Swap by swap along a minibinder for FlgG

The target is the flagellar biosynthesis protein FlgG from Rhodospirillaceae: MAIDALSIGVSALRMNETRVAVAADNIANASNRTPLDPTAKPEGYTGYTPQRVSPVSLERGGVQATRQPVDPAYTAVADGRGGTDAMPNVDLAREFVEMTVASRAYEGAASVIRTADDMQETLLDIIG

The starting minibinder, the first baseline, is: KKKKKRRKHRHHSSSSYTPDLIKDFRKRVKEALIPAIPKAKKNQANQKRKNGDEENQEEAEEALEILLEFLLLFLSEPEEA

Folding the sequences together gives this model.
Amino acid sequence: MAIDALSIGVSALRMNETRVAVAADNIANASNRTPLDPTAKPEGYTGYTPQRVSPVSLERGGVQATRQPVDPAYTAVADGRGGTDAMPNVDLAREFVEMTVASRAYEGAASVIRTADDMQETLLDIIG
Amino acid sequence: KKKKKRRKHRHHSSSSYTPDLIKDFRKRVKEALIPAIPKAKKNQANQKRKNGDEENQEEAEEALEILLEFLLLFLSEPEEA
């Protein structure tokens, strides 16, 4: 009860870590095309499946990040030679916004945690 | 009114997460960005060698620029934010 604000802030930090990490991975793989023809794929290669993070509210407060594959995971594009490539379904503008939003949320959560920590120190000084 | 011993500055193990959590978050973001940047550079170079798909080359270049911009944001240490 007395530490719920601090715990909520910590969970928000952790969720926003995941948002940034997933967005960065999507961005790094945005141009990673693979042939759709299975005979043209390198052995063992399955392509890149972009991920999306959804926050889930915890029953006792705070949030948890869940990862879900983007649907559809890729679009078919011409390879310029009569074949077809799978292009990961990544929108760079959306991923940039996601990282920016997660960074702002991180800064807000860090500020709340810092304030809660200062208030606890003040209370401890007053009590003892 | 008996005063408890003053807590040692932030080495106390049970109560404050703020400095460790912020350092840990920045470390984890850097760890996610560190492999993503070389991967984006490699993808960019590979797209230049393929049959002239300018849209994919431009997207690979944009992806790298976004990751570098964001890494610079996290390399700046906010002390008061």
């Amino acid at each position: 009860m007395a530490i719920d604000a601090l715990s909520i802030g910590v969970s928000a930090l952790r969720m926003n870590e995941t948002r940034v990490a997933v967005a960065a991975d999507n961005i790094a793989n945005a141009s990673n095309r693979t042939p759709l023809d299975p005979t043209a794929k390198p052995e063992g290669y399955t392509g890149y499946t972009p991920q999306r993070v959804s926050p889930v509210s915890l029953e006792r407060g705070g949030v948890q990040a869940t990862r879900q594959p983007v649907d559809p995971a890729y679009t078919a594009v011409a390879d310029g030679r009569g074949g077809t490539d799978a292009m990961p379904n990544v929108d760079l503008a959306r991923e940039f916004v996601e990282m920016t939003v997660a960074s702002r949320a991180y800064e807000g959560a860090a500020s709340v945690i810092r304030t809660a920590d200062d208030m606890q120190e003040t209370l401890l000084d007053i009590i003892g | 009114k008996k005063k408890k011993k003053r807590r040692k500055h932030r080495h106390h193990s049970s109560s404050s997460y703020t400095p460790d959590l912020i350092k840990d978050f920045r470390k984890r973001v850097k760890e996610a960005l560190i492999p993503a940047i070389p991967k984006a550079k490699k993808n960019q170079a590979n797209q230049k060698r393929k049959n002239g798909d300018e849209e994919n080359q431009e997207e690979a270049e944009e992806a790298l620029e976004i990751l570098l911009e964001f890494l610079l944001l996290f390399l700046s240490e906010p002390e008061e934010a």

Every structure and binding outcome here is a computed prediction, and none has been measured.

If the binder undergoes p.Ala63Glu and p.Glu69Tyr, its complex with the target is predicted to form less readily. Binder Ala63, in the second helix, rests against target Ile27 and Leu92, while binder Glu69 has no lasting partner. The variant cannot be placed reliably. A charged glutamate plausibly suits those nonpolar neighbours poorly, though the trial does not separate the swaps.

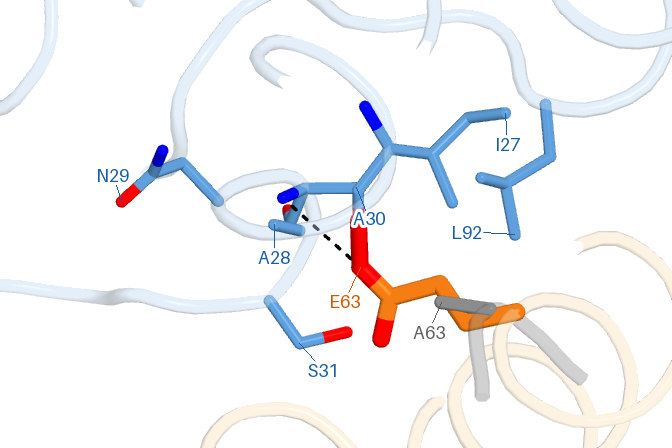
The p.Ala63Glu swap, old side chain gray and new orange, with target residues including Ile27 and Leu92 in blue. Throughout, dashed lines are the polar contacts of just the one model drawn; a bond that most other predictions lack is treated as absent in the text.

Modelling p.Arg10Phe with p.Ala36Phe suggests poorer binding, and again no dependable arrangement emerges. Binder Arg10 lies in a loop without a regular partner, and Ala36, in the first helix, grazes target Ala24 and Ala28. A ring may be too bulky there, but neither swap can be blamed alone.

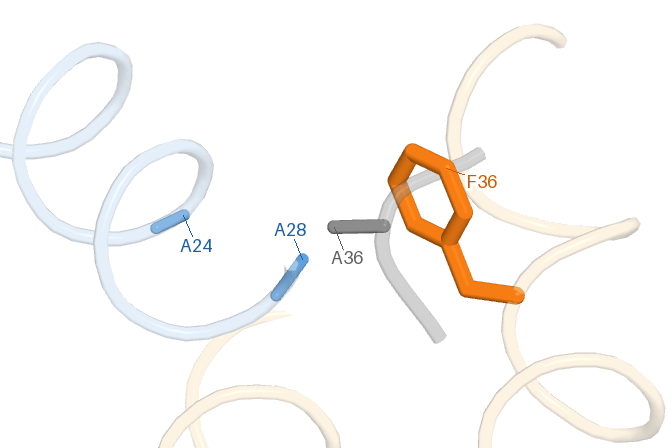
The p.Ala36Phe swap, overlaid on the baseline pose beside target Ala24 and Ala28.

The predicted effect of p.Ile22Leu is target engagement comparable to the baseline, which stays. Either side chain at this first-helix position leans on target Ala110, consistent with their similar size and nonpolar character.

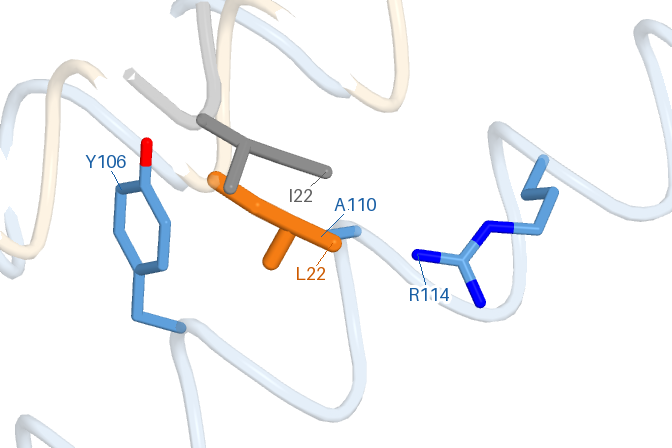
The p.Ile22Leu swap with target Tyr106, Ala110 and Arg114.

After p.Arg10Asn, computed binding remains comparable, and the swap is dropped. Neither side chain holds on to the target, so the charge at this loop position seems to matter little.

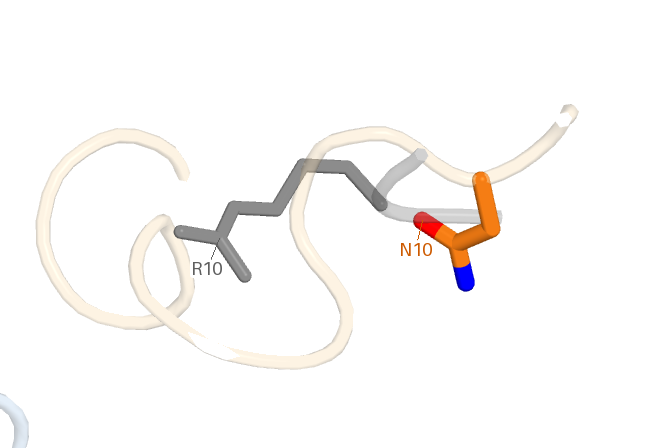
The p.Arg10Asn swap, with the old binder overlaid on the new pose and no target residue near enough to draw.

The variant with p.Ser15Glu, p.Pro19Glu and p.Lys50Asn is expected to gain affinity, and becomes the baseline. All three sit in the first helix. Binder position 15 loses a faint contact with target Gln120, position 19 stays unengaged, and position 50 brushes target Arg81 instead of Arg33. These contacts do not explain the gain, although replacing proline can steady a helix.

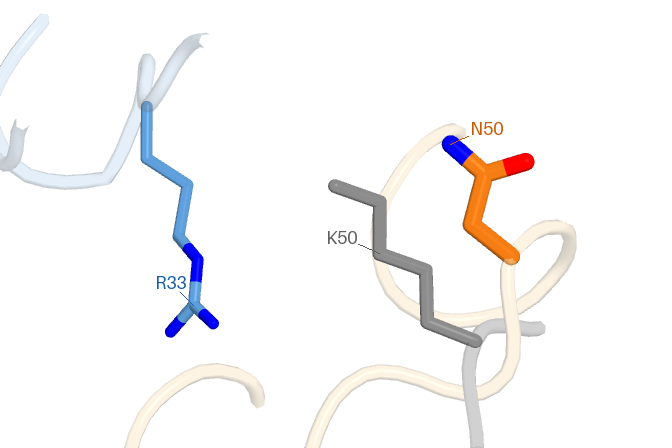
The p.Lys50Asn swap with target Arg33.

With p.Phe25Ser, the complex is predicted to form more readily, and the swap is kept. Binder Phe25, in the first helix, lies against target Leu13, Asn16, Glu17 and Tyr106. Serine still meets Leu13 and Tyr106, and adds hydrogen bonds to Glu17 and Tyr106, suggesting that this partly polar site prefers a small hydroxyl-bearing residue. Elsewhere, binder Arg26 gains a salt bridge to target Glu107, and binder Thr18 reaches target Asp117. The gains apparently outweigh binder Glu15 nearing the like-charged target Glu121, and binder Ala36 and Ala40 leaving target Ala24 and Ala28.

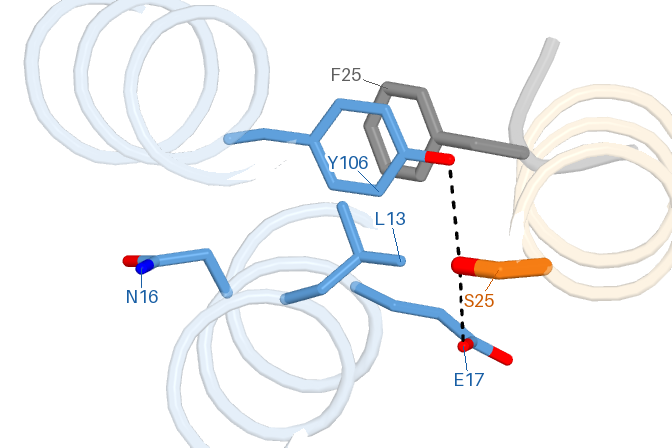
The p.Phe25Ser swap with target Leu13, Asn16, Glu17 and Tyr106.

The modelled effect of p.Phe70Lys is greatly reduced engagement, so the baseline stands. From the second helix, binder Phe70 covers target Phe96, Met99, Thr100 and Ser103, whereas lysine finds no lasting partner. Binder Asn43 and Phe74 also lose target Ser31 and Ser103, respectively, and a new salt bridge from binder Glu80 to target Arg114 does not compensate. A flexible, charged chain seems a poor substitute for a ring on this largely nonpolar patch.

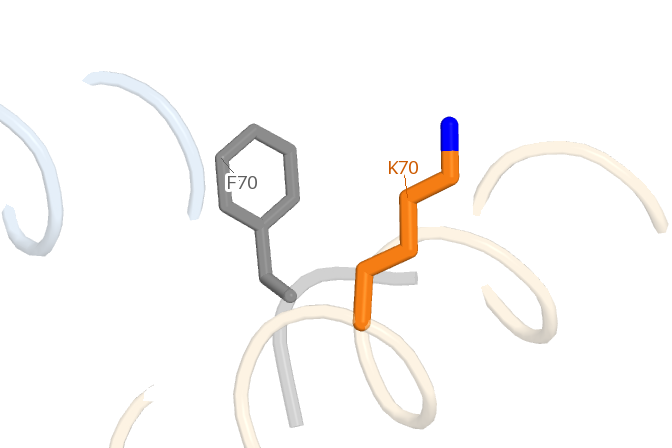
The p.Phe70Lys swap, with the old binder overlaid on the new pose and no target residue within drawing range.

Predicted binding after p.Asn50Arg and p.Glu77Ile remains comparable, and neither is retained. Binder Asn50 only skims target Asp79. Arginine makes a salt bridge to target Asp85 and a backbone hydrogen bond with target Arg81, whose nearby positive charge may offset the benefit. In a binder loop, the previously unengaged position 77 now just reaches target Glu107.

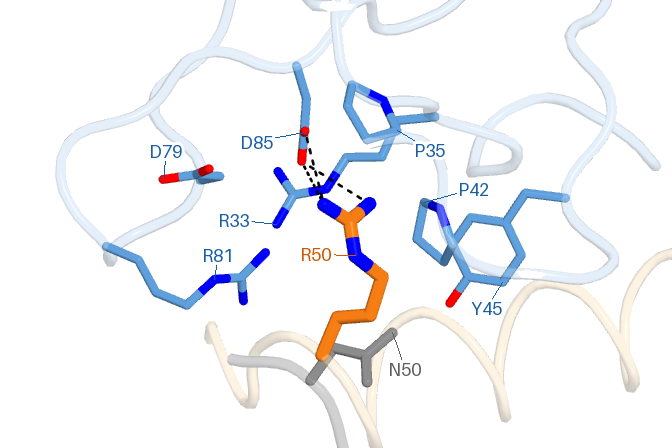
The p.Asn50Arg swap with target residues including Asp79, Arg81 and Asp85.

The p.Ser25Leu variant is expected to lose much affinity, so serine stays. Leucine preserves contact with target Leu13 and Tyr106 but cannot make serine's hydrogen bonds to Glu17 and Tyr106. Binder Arg26 loses its bridge to target Glu107, and binder Phe70 and Phe74 leave target Ser103. Since both leucine and phenylalanine trail serine, small size, hydrogen bonding or both probably matter here.

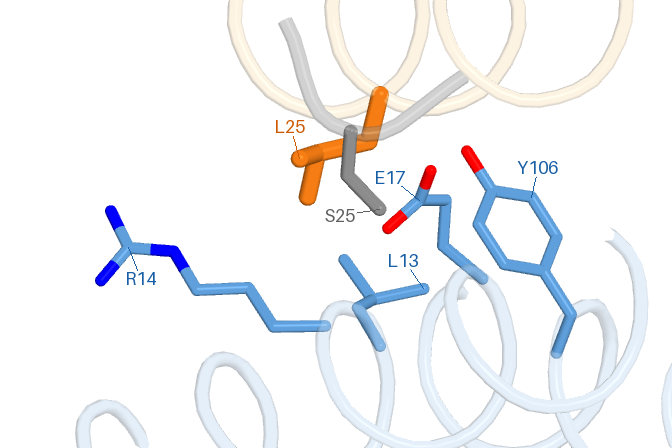
The p.Ser25Leu swap with target Leu13, Arg14, Glu17 and Tyr106.

If the binder takes p.His11Arg and p.Lys39Glu, the modelled complex forms more readily, and both first-helix swaps carry forward. Position 11 loses a marginal contact with target Glu121. Position 39 gives up a salt bridge to target Asp25 but stays against target Ala28, which binder Ala40 now rejoins. The contacts offer no clear reason for the gain.

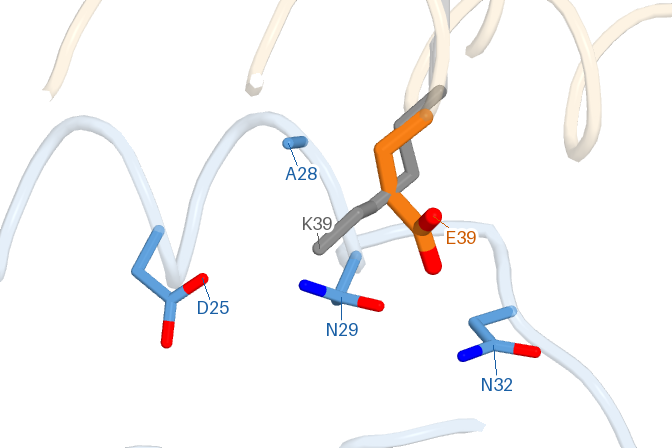
The p.Lys39Glu swap with target Asp25, Ala28, Asn29 and Asn32.

Modelling p.Lys3Leu with p.Glu62Tyr suggests essentially unchanged binding, leaving the baseline in place. Binder loop position 3 remains free of the target, and second-helix position 62 meets target Leu92 with either side chain. The ring appears to add little, even though binder Ala36 regains target Ala24.

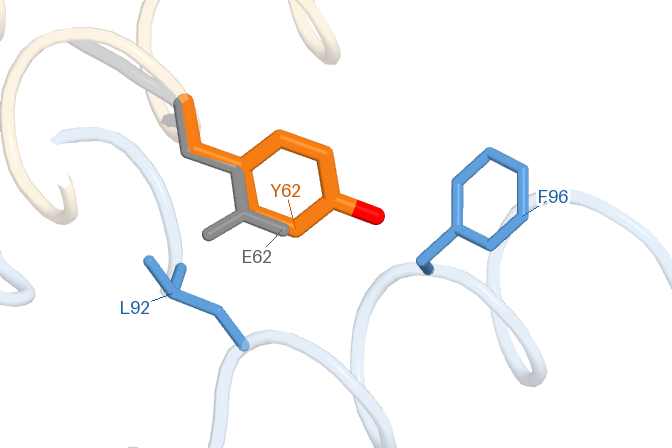
The p.Glu62Tyr swap with target Leu92 and Phe96.

Under p.Arg6Tyr and p.Ala63Leu, predicted engagement falls far below the baseline, and both are discarded. Binder loop position 6 is unengaged before and after. Leu63 meets target Ile27 and Phe96 where alanine meets Ile27 and Leu92, and the binder shifts. Its Arg26 loses the bridge to target Glu107, and its Ala40 and Asn43 lose their hold on target Ala28. Together with the glutamate trial, this suggests little room at position 63, though neither trial isolates it.

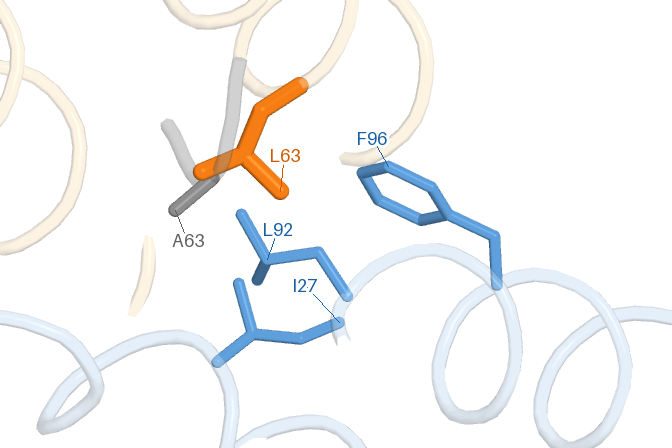
The p.Ala63Leu swap with target Ile27, Leu92 and Phe96.

After p.Ile22Leu and p.Asn50Arg, computed binding improves, and the pair joins the baseline. Binder Leu22 keeps target Ala110 and Arg114 while trading Ile113 for Leu13. Binder Arg50 replaces asparagine's glancing contacts by lying against target Pro35, with a backbone hydrogen bond to Arg81 and a salt bridge to Asp85. Binder Leu33 also reaches target Val20, and binder Asn43 hydrogen-bonds to target Asn29. Both swaps appear in earlier neutral trials, so the benefit may depend on their pairing or on the changed baseline.

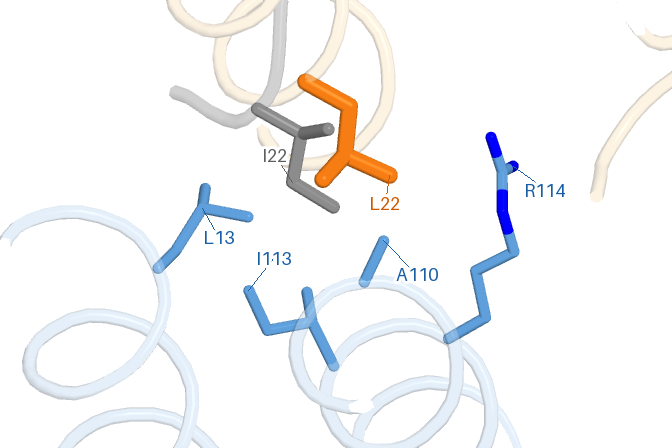
The p.Ile22Leu swap with target Leu13, Ala110, Ile113 and Arg114.

The variant with p.Leu33Arg, p.Phe70Tyr and p.Glu80Tyr is expected to lose affinity sharply, and is set aside. In the baseline, binder Leu33 meets target Val20, binder Phe70 covers the patch around target Met99, and binder Glu80 sits unengaged in a loop. The variant has no trustworthy placement. Adding a charge and a hydroxyl at largely nonpolar contacts could be responsible, but each swap's share is unknown.

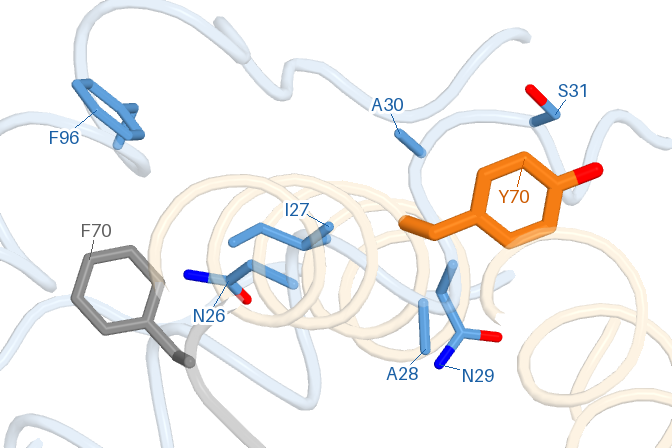
The p.Phe70Tyr swap, overlaid on the baseline pose with target residues including Ile27 and Phe96.

With p.Arg26Lys, p.Leu33Lys and p.Leu67Ile, the complex is predicted to form far less readily, and the baseline holds. Binder Arg26 ordinarily bonds with target Tyr106 and Glu107, while binder Leu67, in the second helix, fits against target Ala24, Ile27 and Ala28. The new contacts cannot be modelled reliably. A charge facing target Val20 is again a suspect, though the shorter lysine at 26 or altered branching at 67 may contribute.

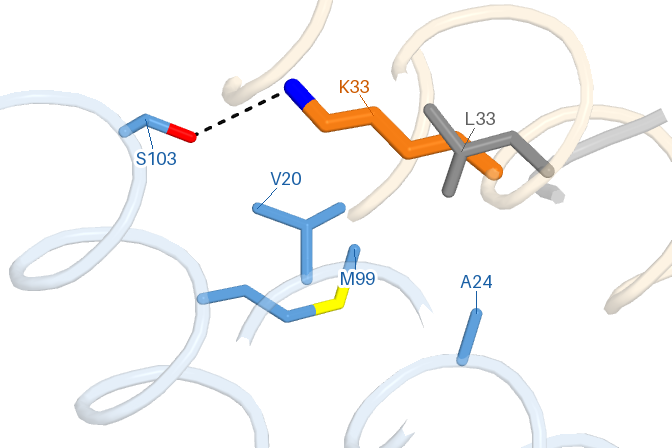
The p.Leu33Lys swap with target Val20, Ala24, Met99 and Ser103.

Modelling p.Thr18Val, p.Arg26Lys and p.Phe70Lys suggests much poorer binding, and none is kept. Binder Val18 touches target Leu6, Ile113 and Asp117 but lacks threonine's hydrogen bond to Asp117. Binder Lys26 retains the backbone hydrogen bond with target Tyr106 but not the bridge to Glu107. Binder Lys70 reaches target Met99 and hydrogen-bonds to Thr100, yet abandons Phe96 and Ser103. That swap is damaging alone on an earlier baseline, so it probably contributes here.

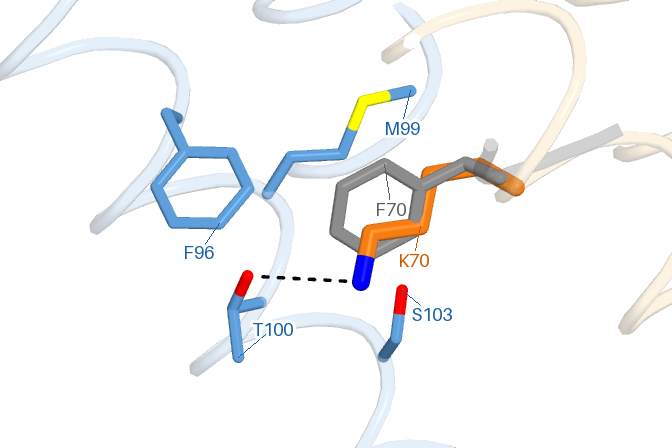
The p.Phe70Lys swap with target Phe96, Met99, Thr100 and Ser103.

The best design carries p.Ser15Glu, p.Pro19Glu, p.Phe25Ser, p.His11Arg, p.Lys39Glu, p.Ile22Leu and, by way of asparagine, p.Lys50Arg. It is predicted to bind far better than the start, through a confidently modelled interface. Its sequence is: KKKKKRRKHRRHSSESYTEDLLKDSRKRVKEALIPAIPEAKKNQANQKRRNGDEENQEEAEEALEILLEFLLLFLSEPEEA

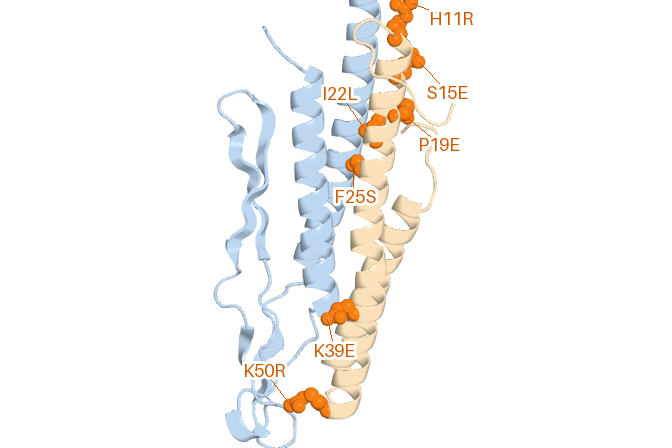
The whole final complex, target pale blue and binder pale orange, with side chains that differ from the start as orange spheres.

For this target, the predictions favor two helices that combine nonpolar contacts with well-placed polar partners. On the binder's second helix, they favor a phenylalanine ring at 70 over target Phe96 and Met99, and retain small Ala63 and aliphatic Leu67 against target Ile27. On the first, they favor small, hydrogen-bonding Ser25 at target Glu17 and Tyr106, flanked by aliphatic residues at 22 and 33 facing target Ala110 and Val20. The preferred design also pairs binder Thr18, Glu19, Arg26 and Arg50 with target Asp117, Arg114, Glu107 and Asp85, respectively, and hydrogen-bonds binder Asn43 to target Asn29 and the Ala28 backbone. The predictions argue most directly against lysine at binder position 70 and bulky nonpolar residues at 25. On the weaker evidence of combined swaps, they also discourage enlarging 36 or 63 and placing a positive charge at 33.